Designing an antibody against a Bacillaceae acyl carrier protein

The antibody Fv studied here covers a mostly helical surface of an acyl carrier protein from Bacillaceae. The surface combines a row of acidic side chains with neighboring hydrophobic and polar patches. All structures and binding effects described here are computed, and only experiments could confirm them.

Target sequence: MDKVFIKIINTYLQEELCFDTKDTDLKELGLDSLASIELLLELEEMYDITFPDELLTEDTFSSGSNLWGVLNNLKENSEAS

Starting design: VH: DVQLQESGPSLVKPSQTLSLTCSVTGDVDLVPILSWIRKFPGNRLEYMGYVRKKGDNGYNPSLKSRISITRDTSKNQYYLDLNSVTTEDTATYYCANRSLTYWGQGTLVTVSA VL: DIVLTQSPATLSVTPGNSVSLSCRASQSVENRLHWYQQKSHESPRLLIKFASARLSGIPSRFSGSGSGTDFTLSINSVETEDFGMYFCQQDYAFPPTFGGGTKLEIK

Backbone model:
């Protein structure tokens, strides 16, 4: 996970995302529904991607590692186009 | 480490347009969305709005007819234009990131005849 | 807009004593209430996010509590560096809004 990704997401969390919590459910780290929308807006801007509606699921936010994985797949597809 | 710095004129006449620049340096990727906030004399803070690369901006409804926030992605610079100012627009103007965790030092703008 | 009312407007304290600052919202903001410190000629500094989550590097003498409409910032054993303005801010509804501030000053 990029340092920038971690720093951005941590502004929306009540408990820190770090190596020890990378697999903890983001809702358990304090990510609420409003914060998840705001986080996606920032990530879309930072990484020049768009999160399609079908990926806006609870599974996508099931951990920082999983969100990073989804984001990376979107980055690779965007760069290929 | 990211640094934000506001710049522009310190004095503007009523009815003119107030124009400010926010320059972002260092870890510029920490500020993908830029916000403007102002602090009036008497310590009242007001969120003004934000700008995104995709062009979808959000403005405080109290300012919607007078405010424009834009960006130059090649320069990591962001711009605030506030039209038709009055003395009530005298304030310290700050730029900040979306979540309001990184702030510039602020620049005082006085609106006076 | 959601109105945040801070009280008292001014709080005079001798260093070493403890204080509590109040912020009340005109409607529930759940836990989306954040606290800032601003000293003279400085920009605001985020202290507490989401009512009670202290940012890294903020001294443990700062703590936040509350939810819904009533929130408190507590400072145990105030130090001379703590004097300045304190603002609460909500981002539950757009636009984000700030309280009127509490000035913490030396007695």
């Amino acid at each position: 996970m990029d340092k920038v990704f971690i720093k951005i997401i941590n502004t929306y969390l009540q408990e820190e995302l770090c190596f020890d919590t990378k697999d903890t459910d983001l809702k358990e780290l304090g990510l609420d529904s409003l914060a998840s929308i705001e986080l996606l807006l920032e990530l879309e801007e930072m990484y020049d991607i768009t999160f399609p509606d079908e990926l806006l699921t609870e599974d996508t936010f099931s951990s920082g590692s999983n969100l990073w994985g989804v984001l990376n797949n979107l980055k690779e597809n965007s760069e290929a186009s | 480490d990211v640094q934000l710095q506001e710049s522009g004129p310190s004095l503007v006449k009523p009815s003119q347009t107030l124009s400010l620049t926010c320059s972002v340096t260092g870890d510029v990727d920490l500020v993908p969305i830029l916000s403007w906030i102002r602090k009036f004399p008497g310590n009242r803070l007001e969120y003004m709005g934000y700008v995104r690369k995709k062009g979808d901006n959000g403005y405080n409804p109290s300012l919607k007819s007078r405010i424009s926030i834009t960006r130059d992605t090649s320069k990591n610079q962001y711009y605030l234009d506030l039209n038709s100012v009055t003395t009530e627009d005298t304030a310290t103007y700050y730029c900040a990131n979306r979540s309001l965790t990184y702030w510039g030092q602020g620049t005082l703008v006085t609106v006076s005849a | 807009d959601i109105v945040l009312t801070q009280s008292p407007a001014t709080l005079s304290v001798t260093p070493g004593n403890s204080v509590s600052l109040s912020c009340r919202a005109s409607q529930s903001v759940e836990n989306r209430l954040h606290w800032y410190q601003q000293k003279s000629h400085e920009s605001p500094r985020l202290l507490i996010k989401f009512a009670s989550a202290r940012l890294s590097g903020i001294p443990s003498r700062f703590s936040g509590s509350g939810s819904g409409t009533d929130f408190t910032l507590s400072i145990n054993s105030v130090e001379t560096e703590d004097f300045g303005m304190y603002f609460c801010q909500q981002d539950y509804a757009f636009p984000p809004t700030f309280g009127g501030g509490t000035k913490l000053e030396i007695k």

Antibody residues are marked VH or VL and numbered sequentially along each chain; unmarked residues belong to the target. Each variant is built on the current lead, initially the starting design, and compared with it.

What happens when VH R52D is paired with VL D91S? VH R52, in CDR-H2, forms salt bridges with E44 and E45, while VL D91, in CDR-L3, sits near the like-charged E38. Computed binding goes down sharply, and no reliable pose emerges. An aspartate facing two glutamates may cost more than removing the other repulsion gains, though the mutations are not tested separately.

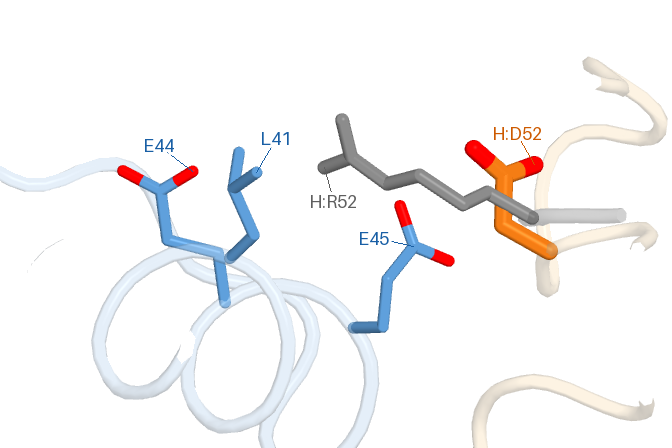
VH R52D beside L41, E44 and E45, with the old side chain gray, the new one orange and target residues blue. Here and below, any dashes link polar atoms that lie close in one sampled model; only those that persist from model to model count as bonds in the text.

What does VH S99R do in CDR-H3, where the serine hydrogen-bonds to T11 and packs against Y12? The modelled interaction gets stronger, and this variant becomes the current lead. The arginine hydrogen-bonds to the T11 backbone and lies against both T11 and Y12. That fuller contact, perhaps helped by positive charge near an acidic target, seems to outweigh losses elsewhere: the salt bridges from VH R52 to E44 and VH R71 to E45, and the packing of VH I33 on L41.

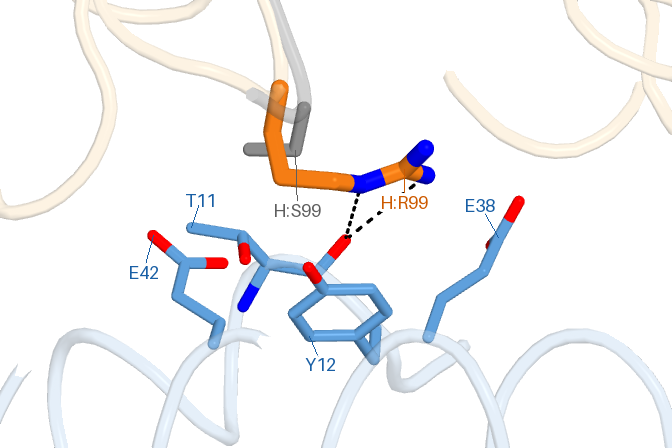
VH S99R with T11, Y12, E38 and E42.

How does the lead respond to VH T101V with VL E30S? VH T101, in CDR-H3, only grazes T11, and VL E30, in CDR-L1, has no lasting target contact. The variant is expected to be a stronger binder, and both mutations are carried forward. The valine packs against T11, while the serine makes no regular contact. Better nonpolar packing and less negative charge could each contribute.

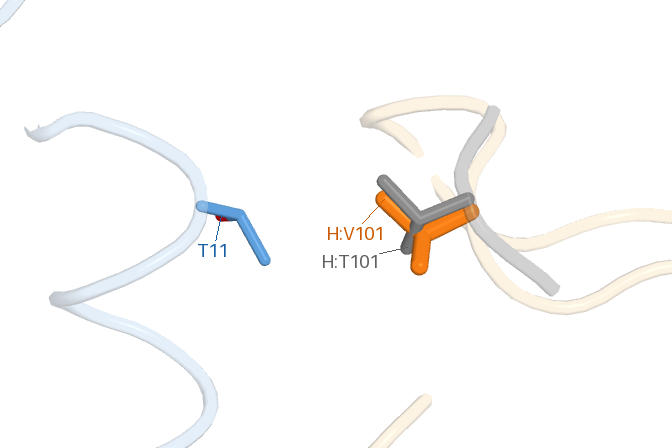
VH T101V with T11.

Now consider CDR-H2: what follows from VH R52T and VH K54R? In the current lead, VH R52 rests on E45. VH K54 packs against E44 and E45, makes a backbone hydrogen bond to E45 and forms a salt bridge with D48. Computed binding is essentially unchanged, so the lead stays. The threonine still covers E45, and the arginine keeps the links to E45 and D48 while adding hydrogen bonds to the E44 and I49 backbones. VH D56 now lies near the like-charged E45, which may offset any gain.

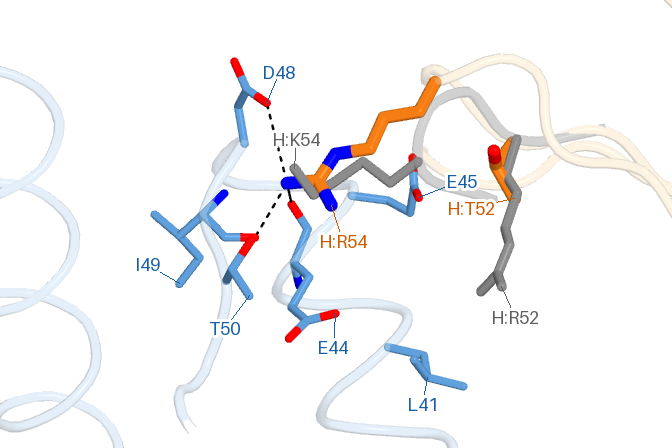
VH K54R and VH R52T with L41, E44, E45, D48, I49 and T50.

What about VH D29S together with VH Y102I? VH D29, in CDR-H1, brushes V4, I8 and M46, and VH Y102, in CDR-H3, brushes K7. The pair is predicted to destabilize the complex greatly, leaving its arrangement uncertain. Such light contacts do not explain so large an effect, although the tyrosine might support its loop.

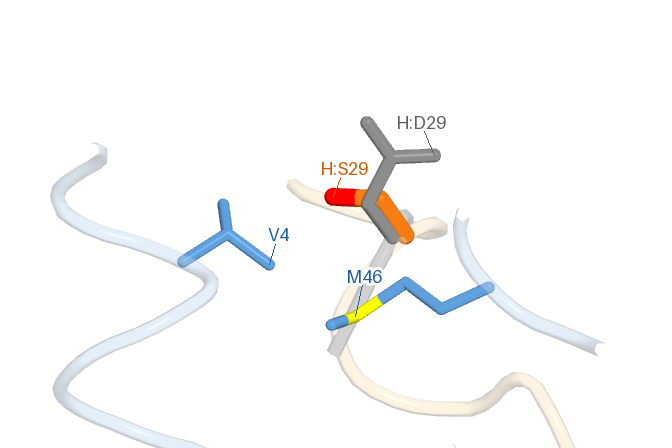
VH D29S with V4 and M46.

And what of VH D29E alone, lengthening that same lightly touching side chain? The modelled interaction holds about level, and the mutation is not kept. The glutamate packs against V4, but an acid at this hydrophobic edge apparently gains little from extra reach.

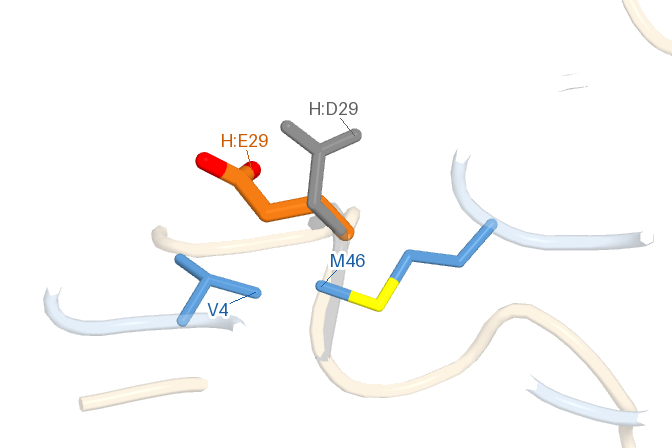
VH D29E with V4 and M46.

How do VH R52E, VH Y102L and VL R32E fare together? The VH residues touch E45 and, faintly, K7, respectively. VL R32, in CDR-L1, packs on L34 and forms a salt bridge with E38. This variant is expected to be a far weaker binder, with no dependable pose. Two charge reversals facing glutamates are a plausible cause, but losing the tyrosine may also matter.

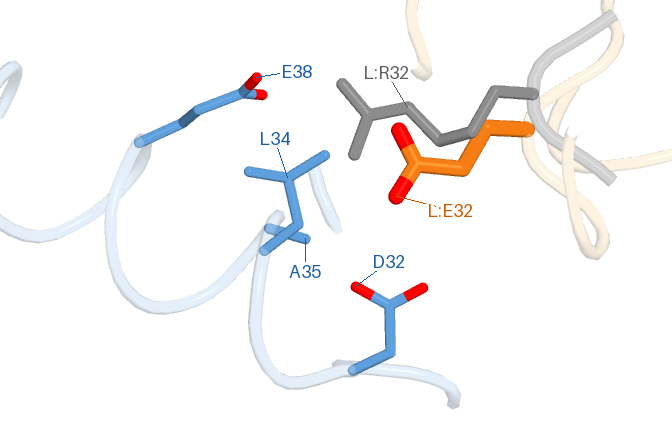
VL R32E with D32, L34, A35 and E38.

What comes of combining VH P32Y, VH R52K and VL N31T? VH P32, in CDR-H1, nestles against E42, E45 and M46, VH R52 rests on E45, and VL N31, in CDR-L1, skims Q14 and D32. Computed binding falls steeply, and the antibody cannot be placed with confidence. The lysine preserves charge, so suspicion falls on the bulky tyrosine, which could crowd the helix or reshape the loop. No variant isolates it.

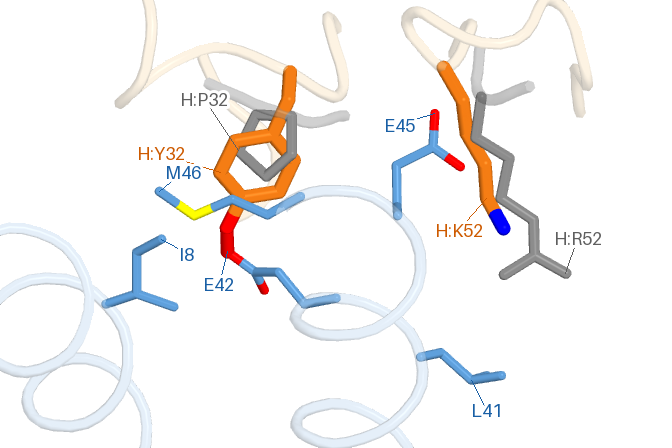
VH P32Y and VH R52K with I8, L41, E42, E45 and M46.

Where do VH R52G, VL N31Q and VL K49A take the design? The first two replace the contact with E45 and the faint contacts with Q14 and D32. VL K49, a framework residue, hydrogen-bonds to the backbones of N10 and L13. The modelled interaction gets much weaker, without a settled pose. Alanine cannot supply those bonds, and glycine gives up side-chain packing, so the losses may add up.

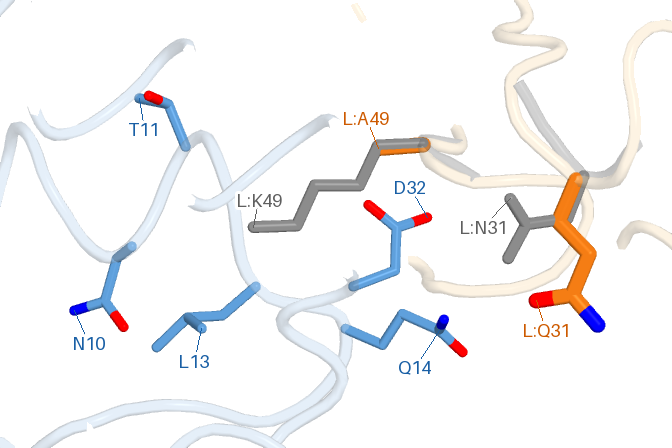
VL K49A and VL N31Q with N10, T11, L13, Q14 and D32, the variant overlaid on the earlier design's pose.

What is the effect of VH L30F, VL R32N and VL F50E? VH L30, in CDR-H1, packs against V4 and K7, VL R32 engages L34 and E38, and VL F50, in CDR-L2, covers Y12, L13 and Q14. The set is predicted to destabilize the complex severely, and no trustworthy pose results. Losing a salt bridge and trading an aromatic ring for an acid are both likely costs, with the larger VH side chain's share unknown.

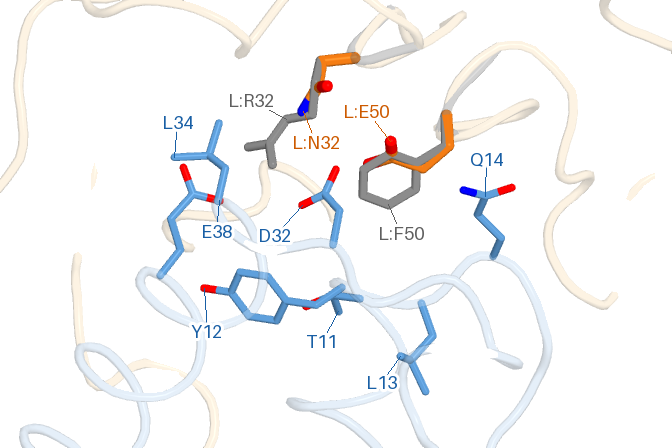
VL F50E and VL R32N with T11, Y12, L13, Q14, D32, L34 and E38, the variant overlaid on the earlier design's pose.

Suppose VH D29S, VH R52G and VH K54Y come together: what then? The original residues respectively skim the V4 patch, rest on E45, and grip E44, E45 and D48. Computed binding goes down, though a pose survives. The serine grazes V4 and M46, the glycine scarcely reaches E45, and the tyrosine offers D48 a hydrogen bond in place of a salt bridge. VH R98 gains packing on E42, but VH D56 sits near E45. A looser, less positive CDR-H2 probably explains the decline.

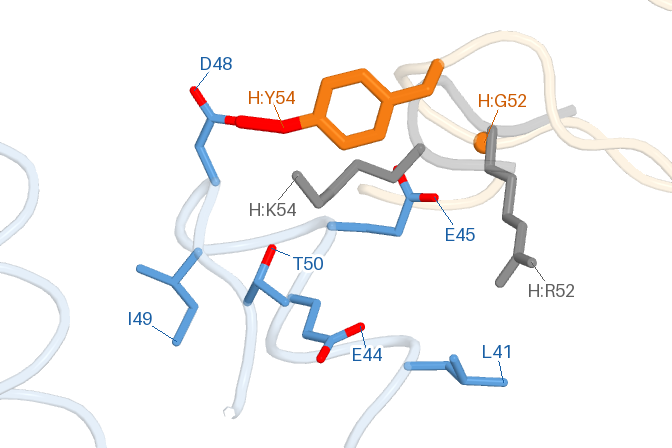
VH K54Y and VH R52G with L41, E44, E45, D48, I49 and T50.

What does VH I33H do alone in CDR-H1, where the isoleucine packs against E42 and E45? The variant is expected to be a much weaker binder, and its placement is unresolved. Although these neighbors are acidic, the site seems to need aliphatic packing against their carbon stems, which a flat, polar ring supplies poorly.

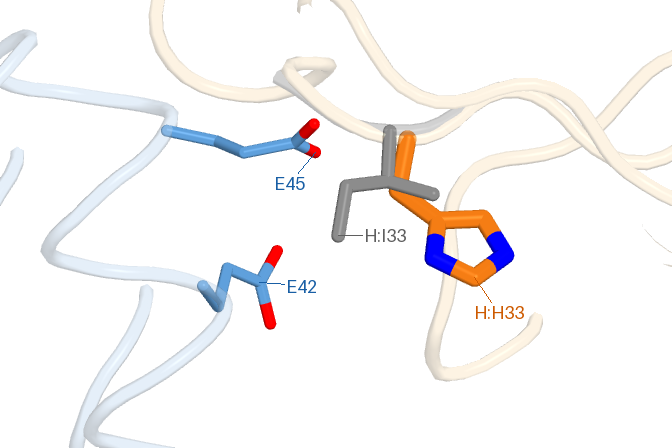
VH I33H with E42 and E45.

How does the complex take VH K54N, VH Y102S and VL A53L? VH K54 holds E44, E45 and D48, VH Y102 grazes K7, and VL A53, in CDR-L2, lies against Q14. The modelled interaction weakens greatly and yields no convincing pose. Asparagine cannot form the D48 salt bridge, leucine may crowd Q14, and the tyrosine is again missing. Any of these could contribute.

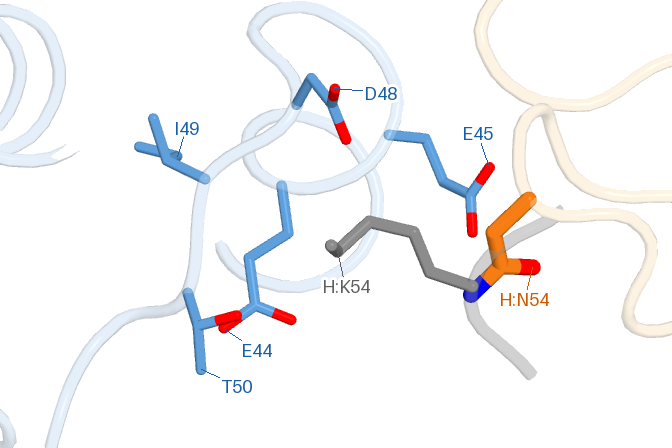
VH K54N with E44, E45, D48, I49 and T50, the variant overlaid on the earlier design's pose.

What happens if VH D29E joins VL Y92Q and VL P96W, both in CDR-L3? VH D29 skims V4, I8 and M46, VL Y92 brushes L34, and VL P96 has no consistent target contact. The combination is predicted to stabilize the complex and becomes the current lead. The glutamate grazes V4 and M46, the glutamine grazes L34, and the tryptophan makes no regular contact, so direct contacts explain little. However, VH R98 in CDR-H3 gains a salt bridge with E38. Since VH D29E alone made little difference, the VL mutations may help indirectly by repositioning the loops.

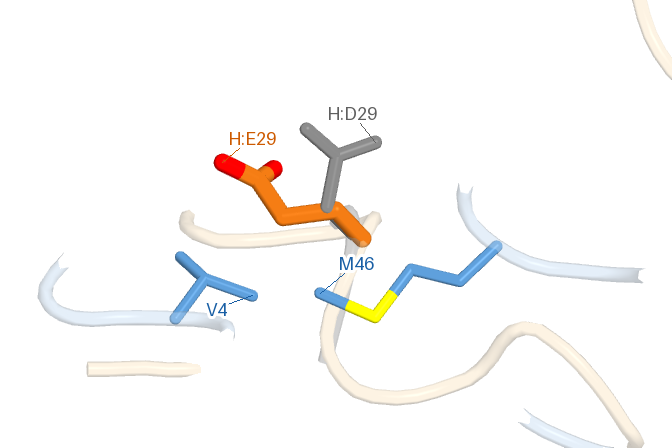
VH D29E with V4 and M46.

What about VL F50V, at the residue spanning Y12, L13 and Q14? Computed binding drops sharply, with no well-defined pose, and the lead stays. Valine is also hydrophobic, but is probably too small to replace the ring's broad contact.

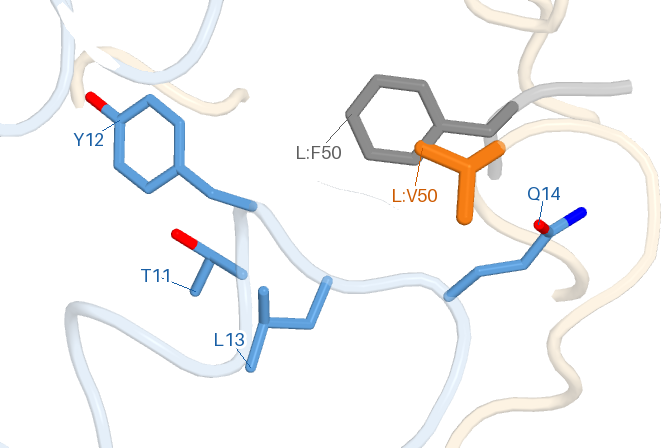
VL F50V with T11, Y12, L13 and Q14.

The best design overall carries VH D29E, VH S99R, VH T101V, VL E30S, VL Y92Q and VL P96W. It is expected to be a far stronger binder than the start, although its modelled interface is only moderately certain.

Final design: VH: DVQLQESGPSLVKPSQTLSLTCSVTGDVELVPILSWIRKFPGNRLEYMGYVRKKGDNGYNPSLKSRISITRDTSKNQYYLDLNSVTTEDTATYYCANRRLVYWGQGTLVTVSA VL: DIVLTQSPATLSVTPGNSVSLSCRASQSVSNRLHWYQQKSHESPRLLIKFASARLSGIPSRFSGSGSGTDFTLSINSVETEDFGMYFCQQDQAFPWTFGGGTKLEIK

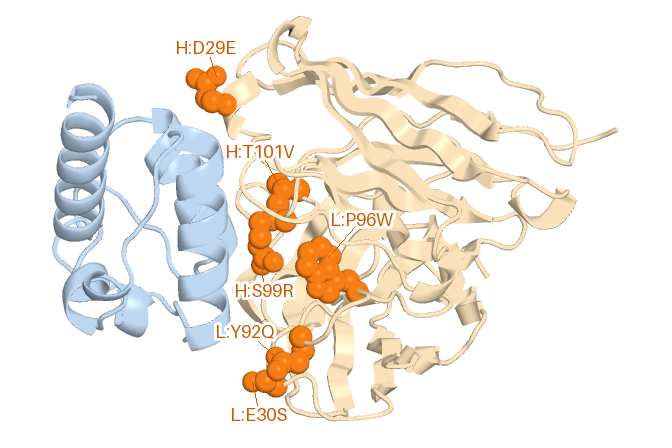
The whole final complex, with the target pale blue, the binder pale orange and side chains that differ from the start as orange spheres.

Along this target's acidic row, the predictions favor long basic side chains: VL R32 and VH R98 for E38, VH R52 for E45, and lysine or arginine at VH 54 for D48. VH 52 has some latitude, since threonine is tolerated alongside VH K54R. Around T11 and Y12, they favor arginine at VH 99, with valine packing at VH 101 and VL K49 bonding to the nearby backbone.

Shape matters too. Single mutations support keeping the aliphatic VH I33 against E42 and E45 and the aromatic VL F50 across Y12 to Q14. Combined mutations suggest, less firmly, keeping VH L30, VH P32, VH Y102 and the small VL A53. The predictions argue against placing acids opposite the glutamates, removing the positive charge facing D48, or making the central packing residues smaller or more polar.